# Editing a nanobody against a thiamine-binding domain protein

The target is a thiamine-binding protein domain-containing protein from the Asgard group of archaea. The site is a stretch of strands and adjoining loops, where hydrophobic side chains lie among charged ones.

Target sequence: MDNDISPKMKVIAELTYSVIGPESTSVSKYIKKAVKVIDSFSEIKTLHHPMGTIIEADDIDTIFKVVKKGHEALFDEGIQRVMTRLTIDDRRDKTRKMEDKVSALK

Starting nanobody (VHH): QVQLQESGGGLVQAGGSLRLSCAASGSISDIVYAGWYRQAPGKEREFVAAIFRSGRTYYADSVKGRFTISRDNAKNTVYLQMNSLKPEDTAVYYCAVVIYSDVGKLYWGQGTQVTVSS

This is the structural model for those sequences.
């Protein structure tokens, strides 16, 4: 029986969407739509930067849900091909369980 | 509270090199994203380079092949090696980071001046 109350580690994702095939002059329009969809999720934290989006979520299922919705949004404008690059870092090896339980902050 | 301090800026002749450093201190966990941005007088701040915790890097087209971003996780320090500098690289360079468990916040340094004379 696991009675460990360690803080739940957040999942970090690095996300990039690439729209393939259309003229380059319209690419930013499609990316803005995906950004809007991602930002509609209140359960995540995001940072959008010129090369993609960083997402922080409570669990991996949330990452996949958000990324799928953003990916689908790109197809709403007649796009025929989207490449999605997603790197997920689900780190559980640096939790200092005793220190986390004590919650003694320096 | 995370504090960032850039260093390594200065005056250099065209064709020369500089290495910028960005040291992170304070209540810091893992850096999940680090980036360098720059702002020339009268212009908007623009992206230069970024590095993720995974090691993946990105560069603005104007600096590809000349600039290299890297990081030293043990020192919580991010570097920008700038080679083959041009007068148009003259700007204040800012580092920015995102830390674990606080992804919605982008922390900024104070900036360091880089001046490239022709």

Nothing here was measured: every structure and outcome is a computed prediction. Numbering runs sequentially along each chain and follows no antibody scheme. Each step edits the current lead, the best nanobody so far, whose binding loops are CDR1, CDR2 and CDR3.

## CDR3 and CDR2 across the strands

Step 1. CDR3's Ser101 makes a backbone hydrogen bond to target Glu56. What follows from changing serine 101 to proline?

Result: Predicted binding is essentially unchanged, and serine stays. Proline only grazes Glu56. Binder Asp102 gains a salt bridge to target Lys45 while binder Asp30 loses one to target Arg91, so gains and losses may cancel.

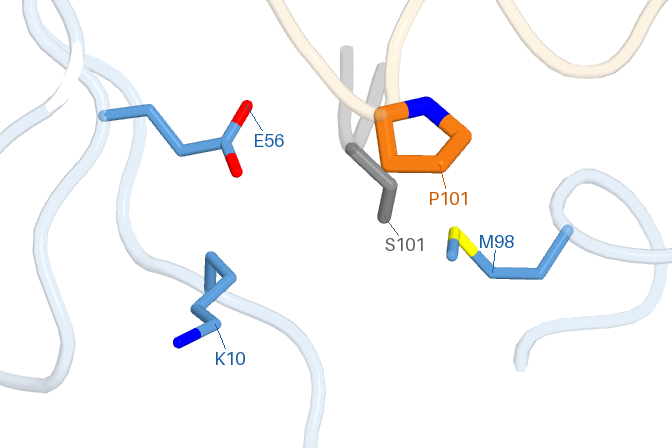
Serine 101 (gray) to proline (orange), with target Lys10, Glu56 and Met98 in blue. These views use one predicted model apiece and draw its polar contacts as dashes; some don't hold up in repeat predictions, and the text doesn't count them.

Step 2. CDR2's Arg53 forms a salt bridge with target Asp89, near target Arg91, and CDR3's Lys105 brushes target Leu47. What about arginine 53 to glutamate with lysine 105 to serine?

Result: The pair scores far below the current lead, with no reliable bound model. Glutamate may repel Asp89, but the two effects cannot be separated.

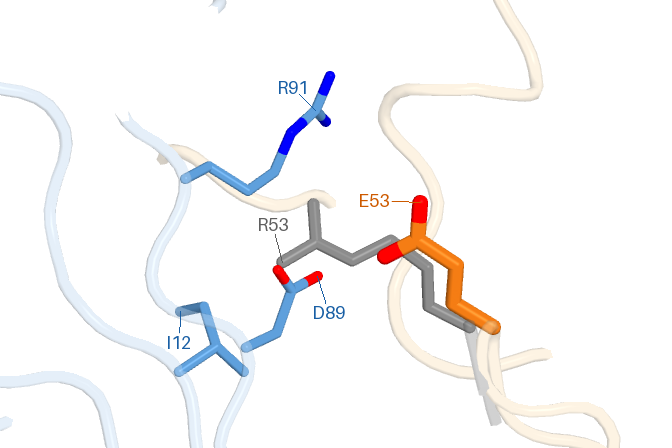
Arginine 53 to glutamate, with target Ile12, Asp89 and Arg91.

Step 3. CDR3's Leu106 rests against target Leu47. How does leucine 106 to valine fare?

Result: Predicted binding is sharply reduced, and the nanobody's placement becomes uncertain. Valine may be too short to keep this hydrophobic contact.

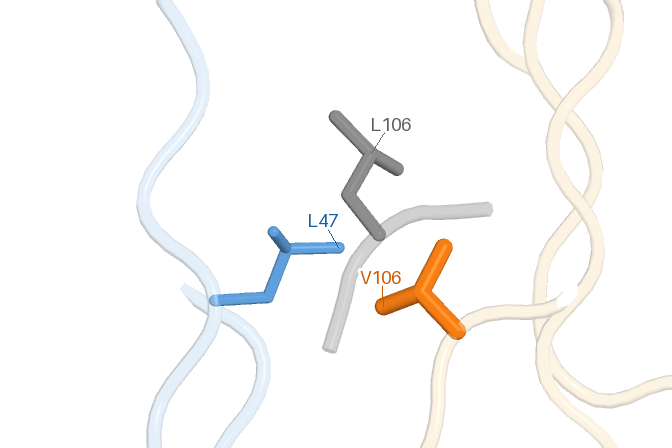
Leucine 106 to valine, with target Leu47.

Step 4. CDR2's Phe52 lies against target Glu14, His49 and Ile54. What does phenylalanine 52 to histidine do?

Result: It is expected to reduce affinity. No dependable complex emerges, though a polar ring plausibly suits this partly hydrophobic spot less well.

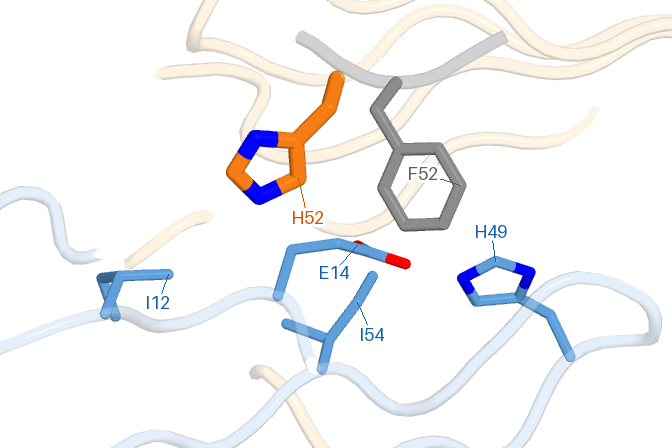
Phenylalanine 52 to histidine, with target Ile12, Glu14, His49 and Ile54.

Step 5. CDR3's Tyr100 covers target Met9, Lys10 and Ile12 and hydrogen-bonds to the Lys10 backbone. What comes of tyrosine 100 to leucine?

Result: The variant scores far below the current lead and cannot be placed reliably. Leucine lacks both the broad ring and the hydroxyl, and either loss could matter.

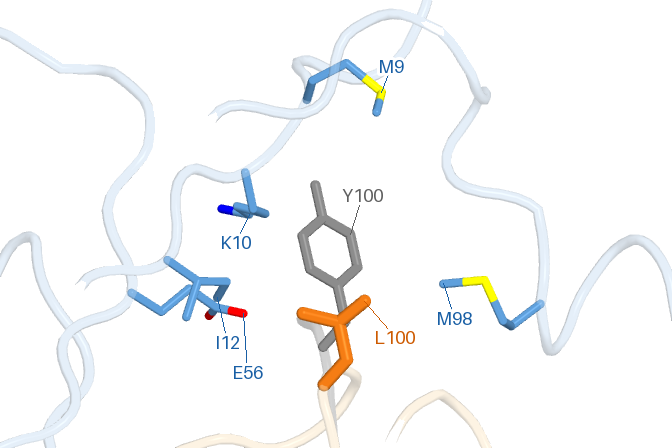
Tyrosine 100 to leucine, with target Met9, Lys10 and Ile12.

Step 6. Binder Arg53 pairs with target Asp89. What is the effect of arginine 53 to lysine?

Result: Predicted binding is reduced, with no trustworthy geometry to inspect. Positive charge alone is apparently not enough here, and arginine's flat end may pack better.

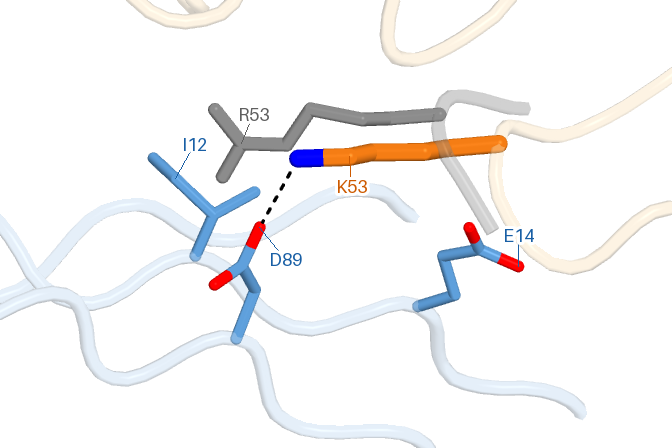
Arginine 53 to lysine, with target Ile12, Glu14 and Asp89.

Step 7. In CDR2, Arg53 meets target Asp89 and Tyr58 leans on target Met51. What about arginine 53 to tyrosine with tyrosine 58 to glycine?

Result: This pair scores above the starting design and becomes the current lead. Tyr53 lies against Asp89 without a salt bridge, and Gly58 hardly reaches Met51. Binder Phe52 now contacts Met51 and binder Tyr100 reaches target Arg91, while binder Asp102 loses its backbone bond to target Glu56. Removing a positive charge near Arg91 may help, but neither edit can take the credit alone.

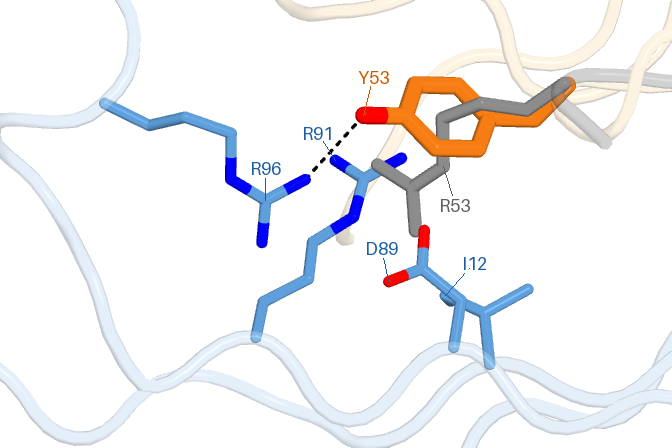
Arginine 53 to tyrosine, with target Ile12, Asp89, Arg91 and Arg96.

## The target's loops and the strands under CDR3

Step 8. CDR1's Asp30 forms a salt bridge with target Arg91, and CDR2's Ala50 grazes target Met51. How do aspartate 30 to tryptophan and alanine 50 to tryptophan fare together?

Result: They are expected to reduce affinity. Trp30 contacts target Met9 and Trp50 contacts Met51, but the salt bridge disappears, as do the contacts binder Phe52 and Tyr100 gained in step 7. The large rings may displace better interactions than they supply.

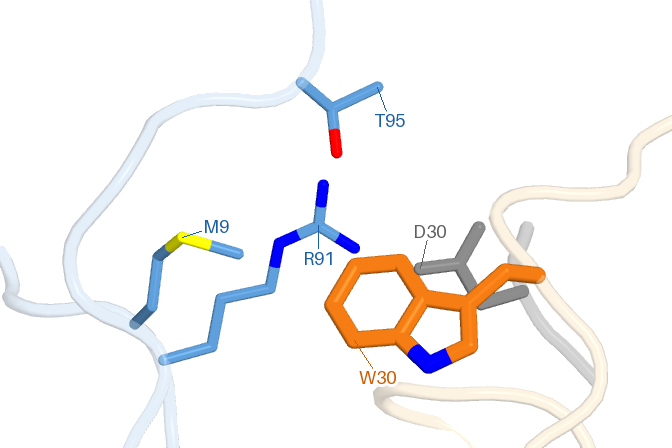
Aspartate 30 to tryptophan, with target Met9, Arg91 and Thr95.

Step 9. The backbone of binder Ser101 now bonds to target Lys45 and Glu56, while binder Val103 nestles among target Lys45, Thr46, Ile54 and Glu56. What about serine 101 to lysine with valine 103 to lysine?

Result: Predicted binding is greatly reduced, and no convincing complex forms. Added positive charge near Lys45, or the loss of valine's compact fit, could be responsible.

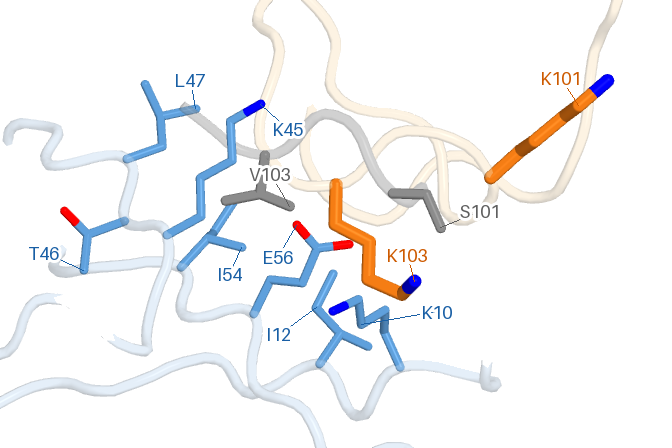
Serine 101 and valine 103 to lysine, with target Lys45, Thr46, Ile54 and Glu56.

Step 10. CDR2's Thr57 and Gly58 both skim target Met51. What follows from threonine 57 to isoleucine with glycine 58 to tyrosine?

Result: The design scores far below the current lead, and its position on the target is unresolved. Added bulk may crowd this edge, though the starting design accommodated Tyr58 and neither edit is isolated.

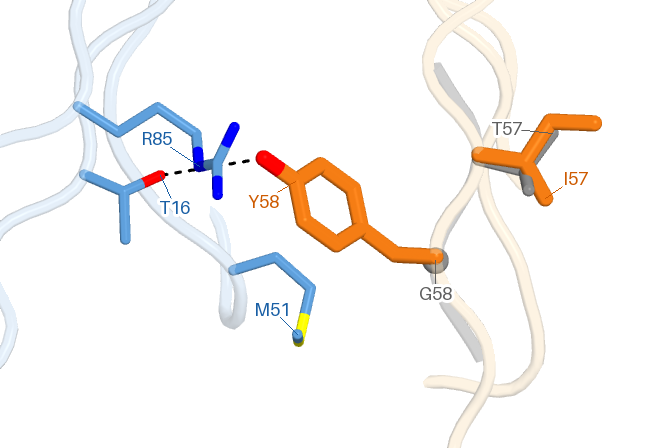
Threonine 57 to isoleucine and glycine 58 to tyrosine, with target Thr16, Met51 and Arg85.

Step 11. CDR3's Asp102 makes only glancing contact with target Lys45 and Glu56. What does aspartate 102 to serine do?

Result: Predicted binding is reduced. Ser102 finds no lasting partner, binder Ser101 loses its backbone bonds to the target, and binder Tyr100 leaves target Lys10. Aspartate may help hold the loop in shape.

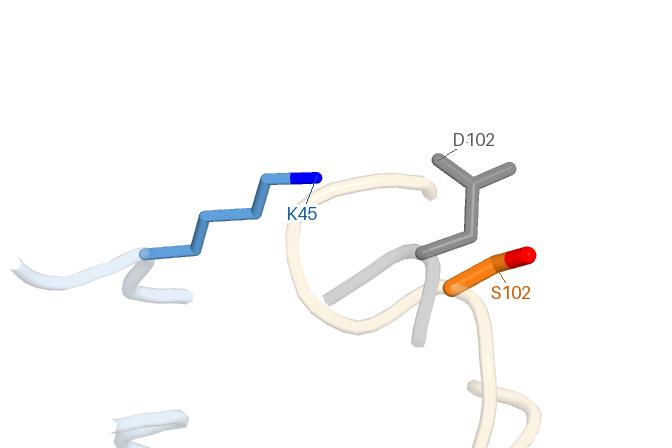
Aspartate 102 to serine, with target Lys45.

Step 12. In CDR3, Val98 touches target Leu47 and Ser101 bonds to target Lys45 and Glu56. What comes of valine 98 to phenylalanine with serine 101 to tyrosine?

Result: Together they score below the current lead. Phe98 reaches target Leu47 and Ile54, and Tyr101 trades the backbone bonds for contact with target Met9. Binder Val103 loses target Thr46 and Ile54, and binder Tyr100 loses target Lys10, suggesting that the rings push the loop out of position.

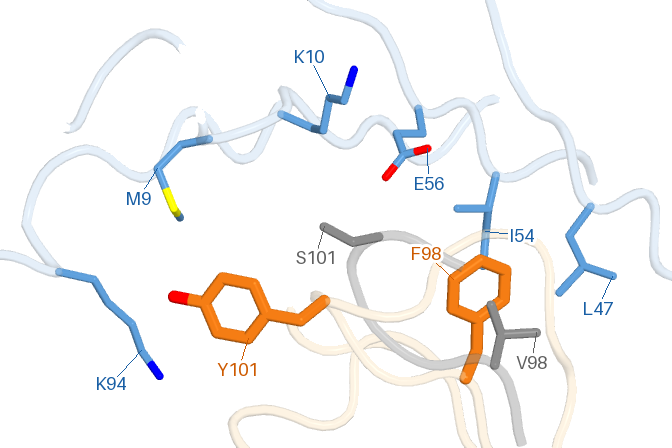
Valine 98 to phenylalanine and serine 101 to tyrosine, with target Met9, Leu47, Ile54 and Glu56.

## Around target His49, Ile54 and Glu56

Step 13. Binder Phe52 sits against target Glu14, His49, Met51 and Ile54. How does phenylalanine 52 to leucine fare?

Result: Predicted binding is greatly improved, and the edit joins the current lead. Leucine keeps only Glu14 and Met51, but binder Tyr53 gains a backbone hydrogen bond to Glu14 and a hydrogen bond to target Asp89, and binder Val32 reaches Ile54. Some contacts go, including a salt bridge from binder Arg56 to Glu14. A smaller, still hydrophobic side chain probably lets CDR2 settle against the strand.

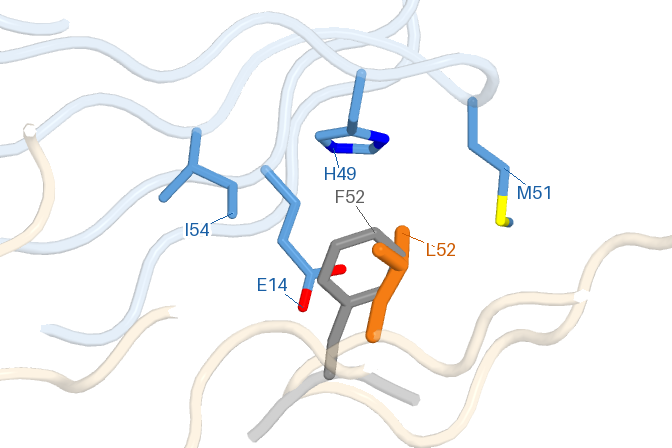
Phenylalanine 52 to leucine, with target Glu14, His49, Met51 and Ile54.

Step 14. Binder Ser101 now scarcely meets target Glu56. What is the effect of serine 101 to glycine?

Result: The edit is expected to enhance affinity and is carried forward. Binder Gly101 and Val103 both make backbone bonds to Glu56, perhaps because glycine lets the loop turn more freely. Binder Leu52 gains target His49 and binder Tyr100 regains target Lys10, although binder Val32 and Val98 leave target Ile54 and binder Tyr53 loses its hydrogen bond to target Asp89.

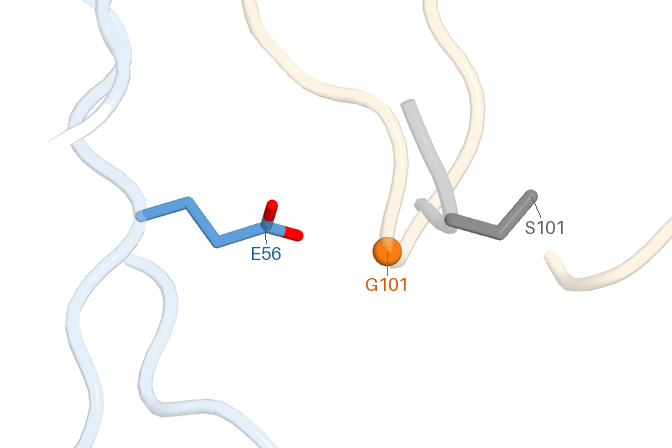
Serine 101 to glycine, with target Glu56.

Step 15. CDR1's Tyr33 presses on target His49 and Ile54. What does tyrosine 33 to leucine do?

Result: It scores below the current lead. Leucine keeps both partners and binder Leu52 gains Ile54, but binder Tyr53 loses its backbone bond to target Glu14. The ring at 33 may help position CDR2.

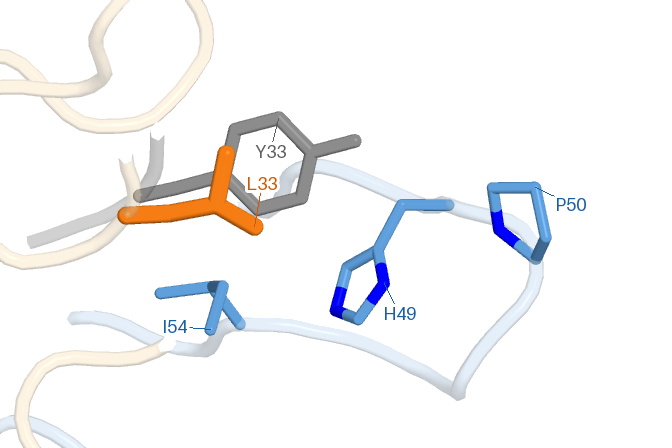
Tyrosine 33 to leucine, with target His49, Pro50 and Ile54.

Step 16. Binder Val103 fits among target Lys45, Thr46, Ile54 and Glu56, with a backbone bond to Glu56. What about valine 103 to tyrosine?

Result: A large reduction in affinity is expected. Tyrosine reaches target Ile12 but leaves Thr46, and both it and binder Gly101 lack the backbone bonds to Glu56. The ring seems too large for the loop to sit close.

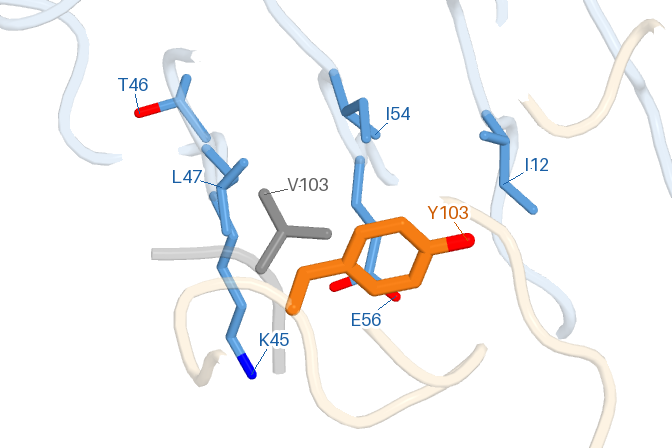
Valine 103 to tyrosine, with target Ile12, Lys45, Thr46, Ile54 and Glu56.

## CDR2 beside target Glu14

Step 17. Binder Leu52 contacts target Glu14, His49 and Met51. What follows from leucine 52 to proline?

Result: Predicted binding is reduced. Proline still touches Glu14 and Met51, but binder Tyr53 and Ser54 lose their hydrogen bonds to Glu14. Its constrained backbone probably bends the loop out of alignment.

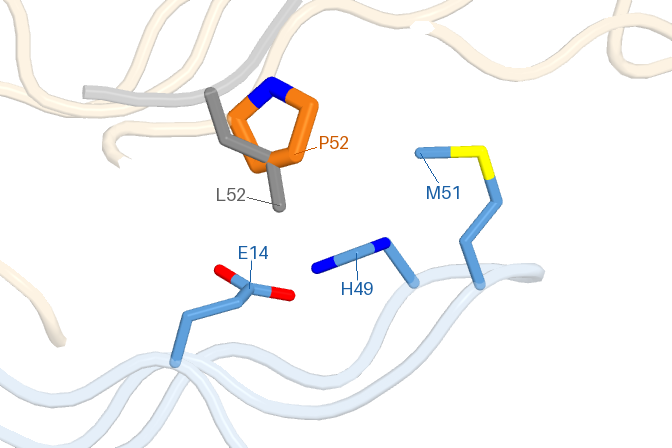
Leucine 52 to proline, with target Glu14, His49 and Met51.

Step 18. Binder Arg56 hydrogen-bonds to target Thr16 and lies against target Arg85, which is also positive. How does arginine 56 to glutamate fare?

Result: It scores about level with the current lead, so arginine stays. Glutamate forms a salt bridge with Arg85 and touches target Met51, but loses the Thr16 bond and approaches negative target Glu14. One repulsion appears to replace another.

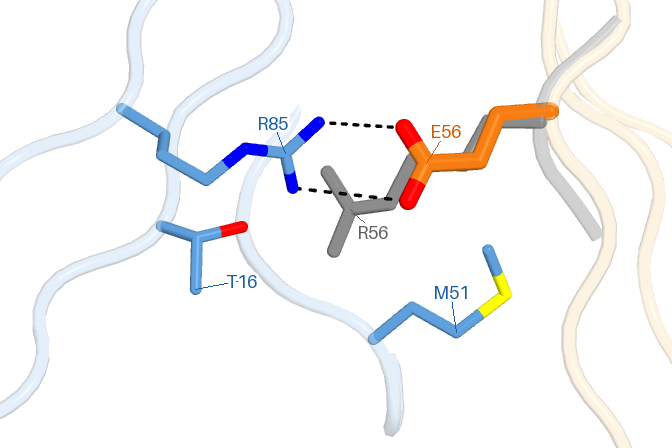
Arginine 56 to glutamate, with target Thr16, Met51 and Arg85.

Step 19. Binder Ser54 hydrogen-bonds to target Glu14 through both backbone and side chain. What comes of serine 54 to lysine?

Result: This edit is expected to reduce affinity. Lysine loses those bonds and merely brushes target Thr87. A short hydroxyl apparently serves Glu14 better than an opposite charge on a long chain.

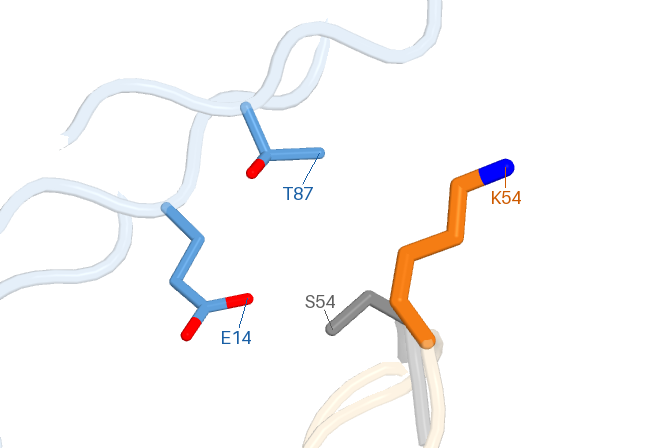
Serine 54 to lysine, with target Glu14 and Thr87.

## The whole interface

The best design is the one from step 14, which scores far above the start. It carries phenylalanine 52 to leucine, arginine 53 to tyrosine, tyrosine 58 to glycine and serine 101 to glycine, and its interface is predicted with confidence.

Final sequence: QVQLQESGGGLVQAGGSLRLSCAASGSISDIVYAGWYRQAPGKEREFVAAILYSGRTGYADSVKGRFTISRDNAKNTVYLQMNSLKPEDTAVYYCAVVIYGDVGKLYWGQGTQVTVSS

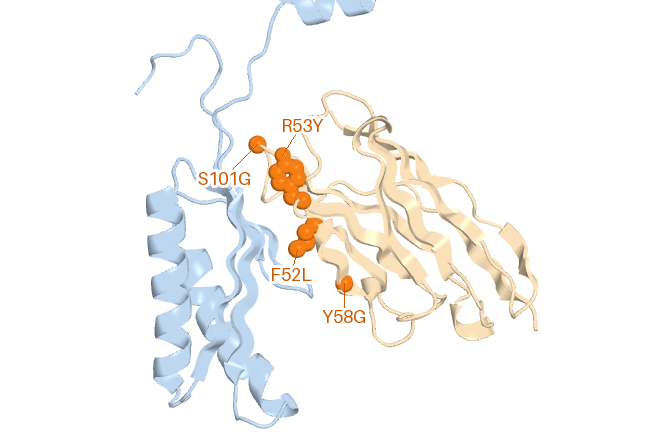
The final complex, with the target pale blue, the binder pale orange and side chains that differ from the start as orange spheres.

In CDR2, the predictions favor a loop that hydrogen-bonds to target Glu14: a medium-sized hydrophobic leucine at 52, a small polar serine at 54, and tyrosine at 53 over target Ile12 and Asp89. That tyrosine is supported only in combination with glycine at 58. Position 56, between opposite target charges, accepts arginine or glutamate.

In CDR3, they favor aromatic Tyr100 across target Met9, Lys10 and Ile12, with small Gly101 and Val103 offering their backbones to target Glu56. Binder Asp102 and Leu106 are worth keeping, although neither is a main contact in the final model. In CDR1, tyrosine is preferred to leucine at 33, against target His49 and Ile54, and Asp30 supplies a salt bridge to target Arg91.

The predictions argue against histidine or proline at binder position 52, lysine at 53 or 54, leucine at 100 and a bulky ring at 103. On this surface, extra side-chain contact does not appear to repay the loss of backbone hydrogen bonds to target Glu14 and Glu56.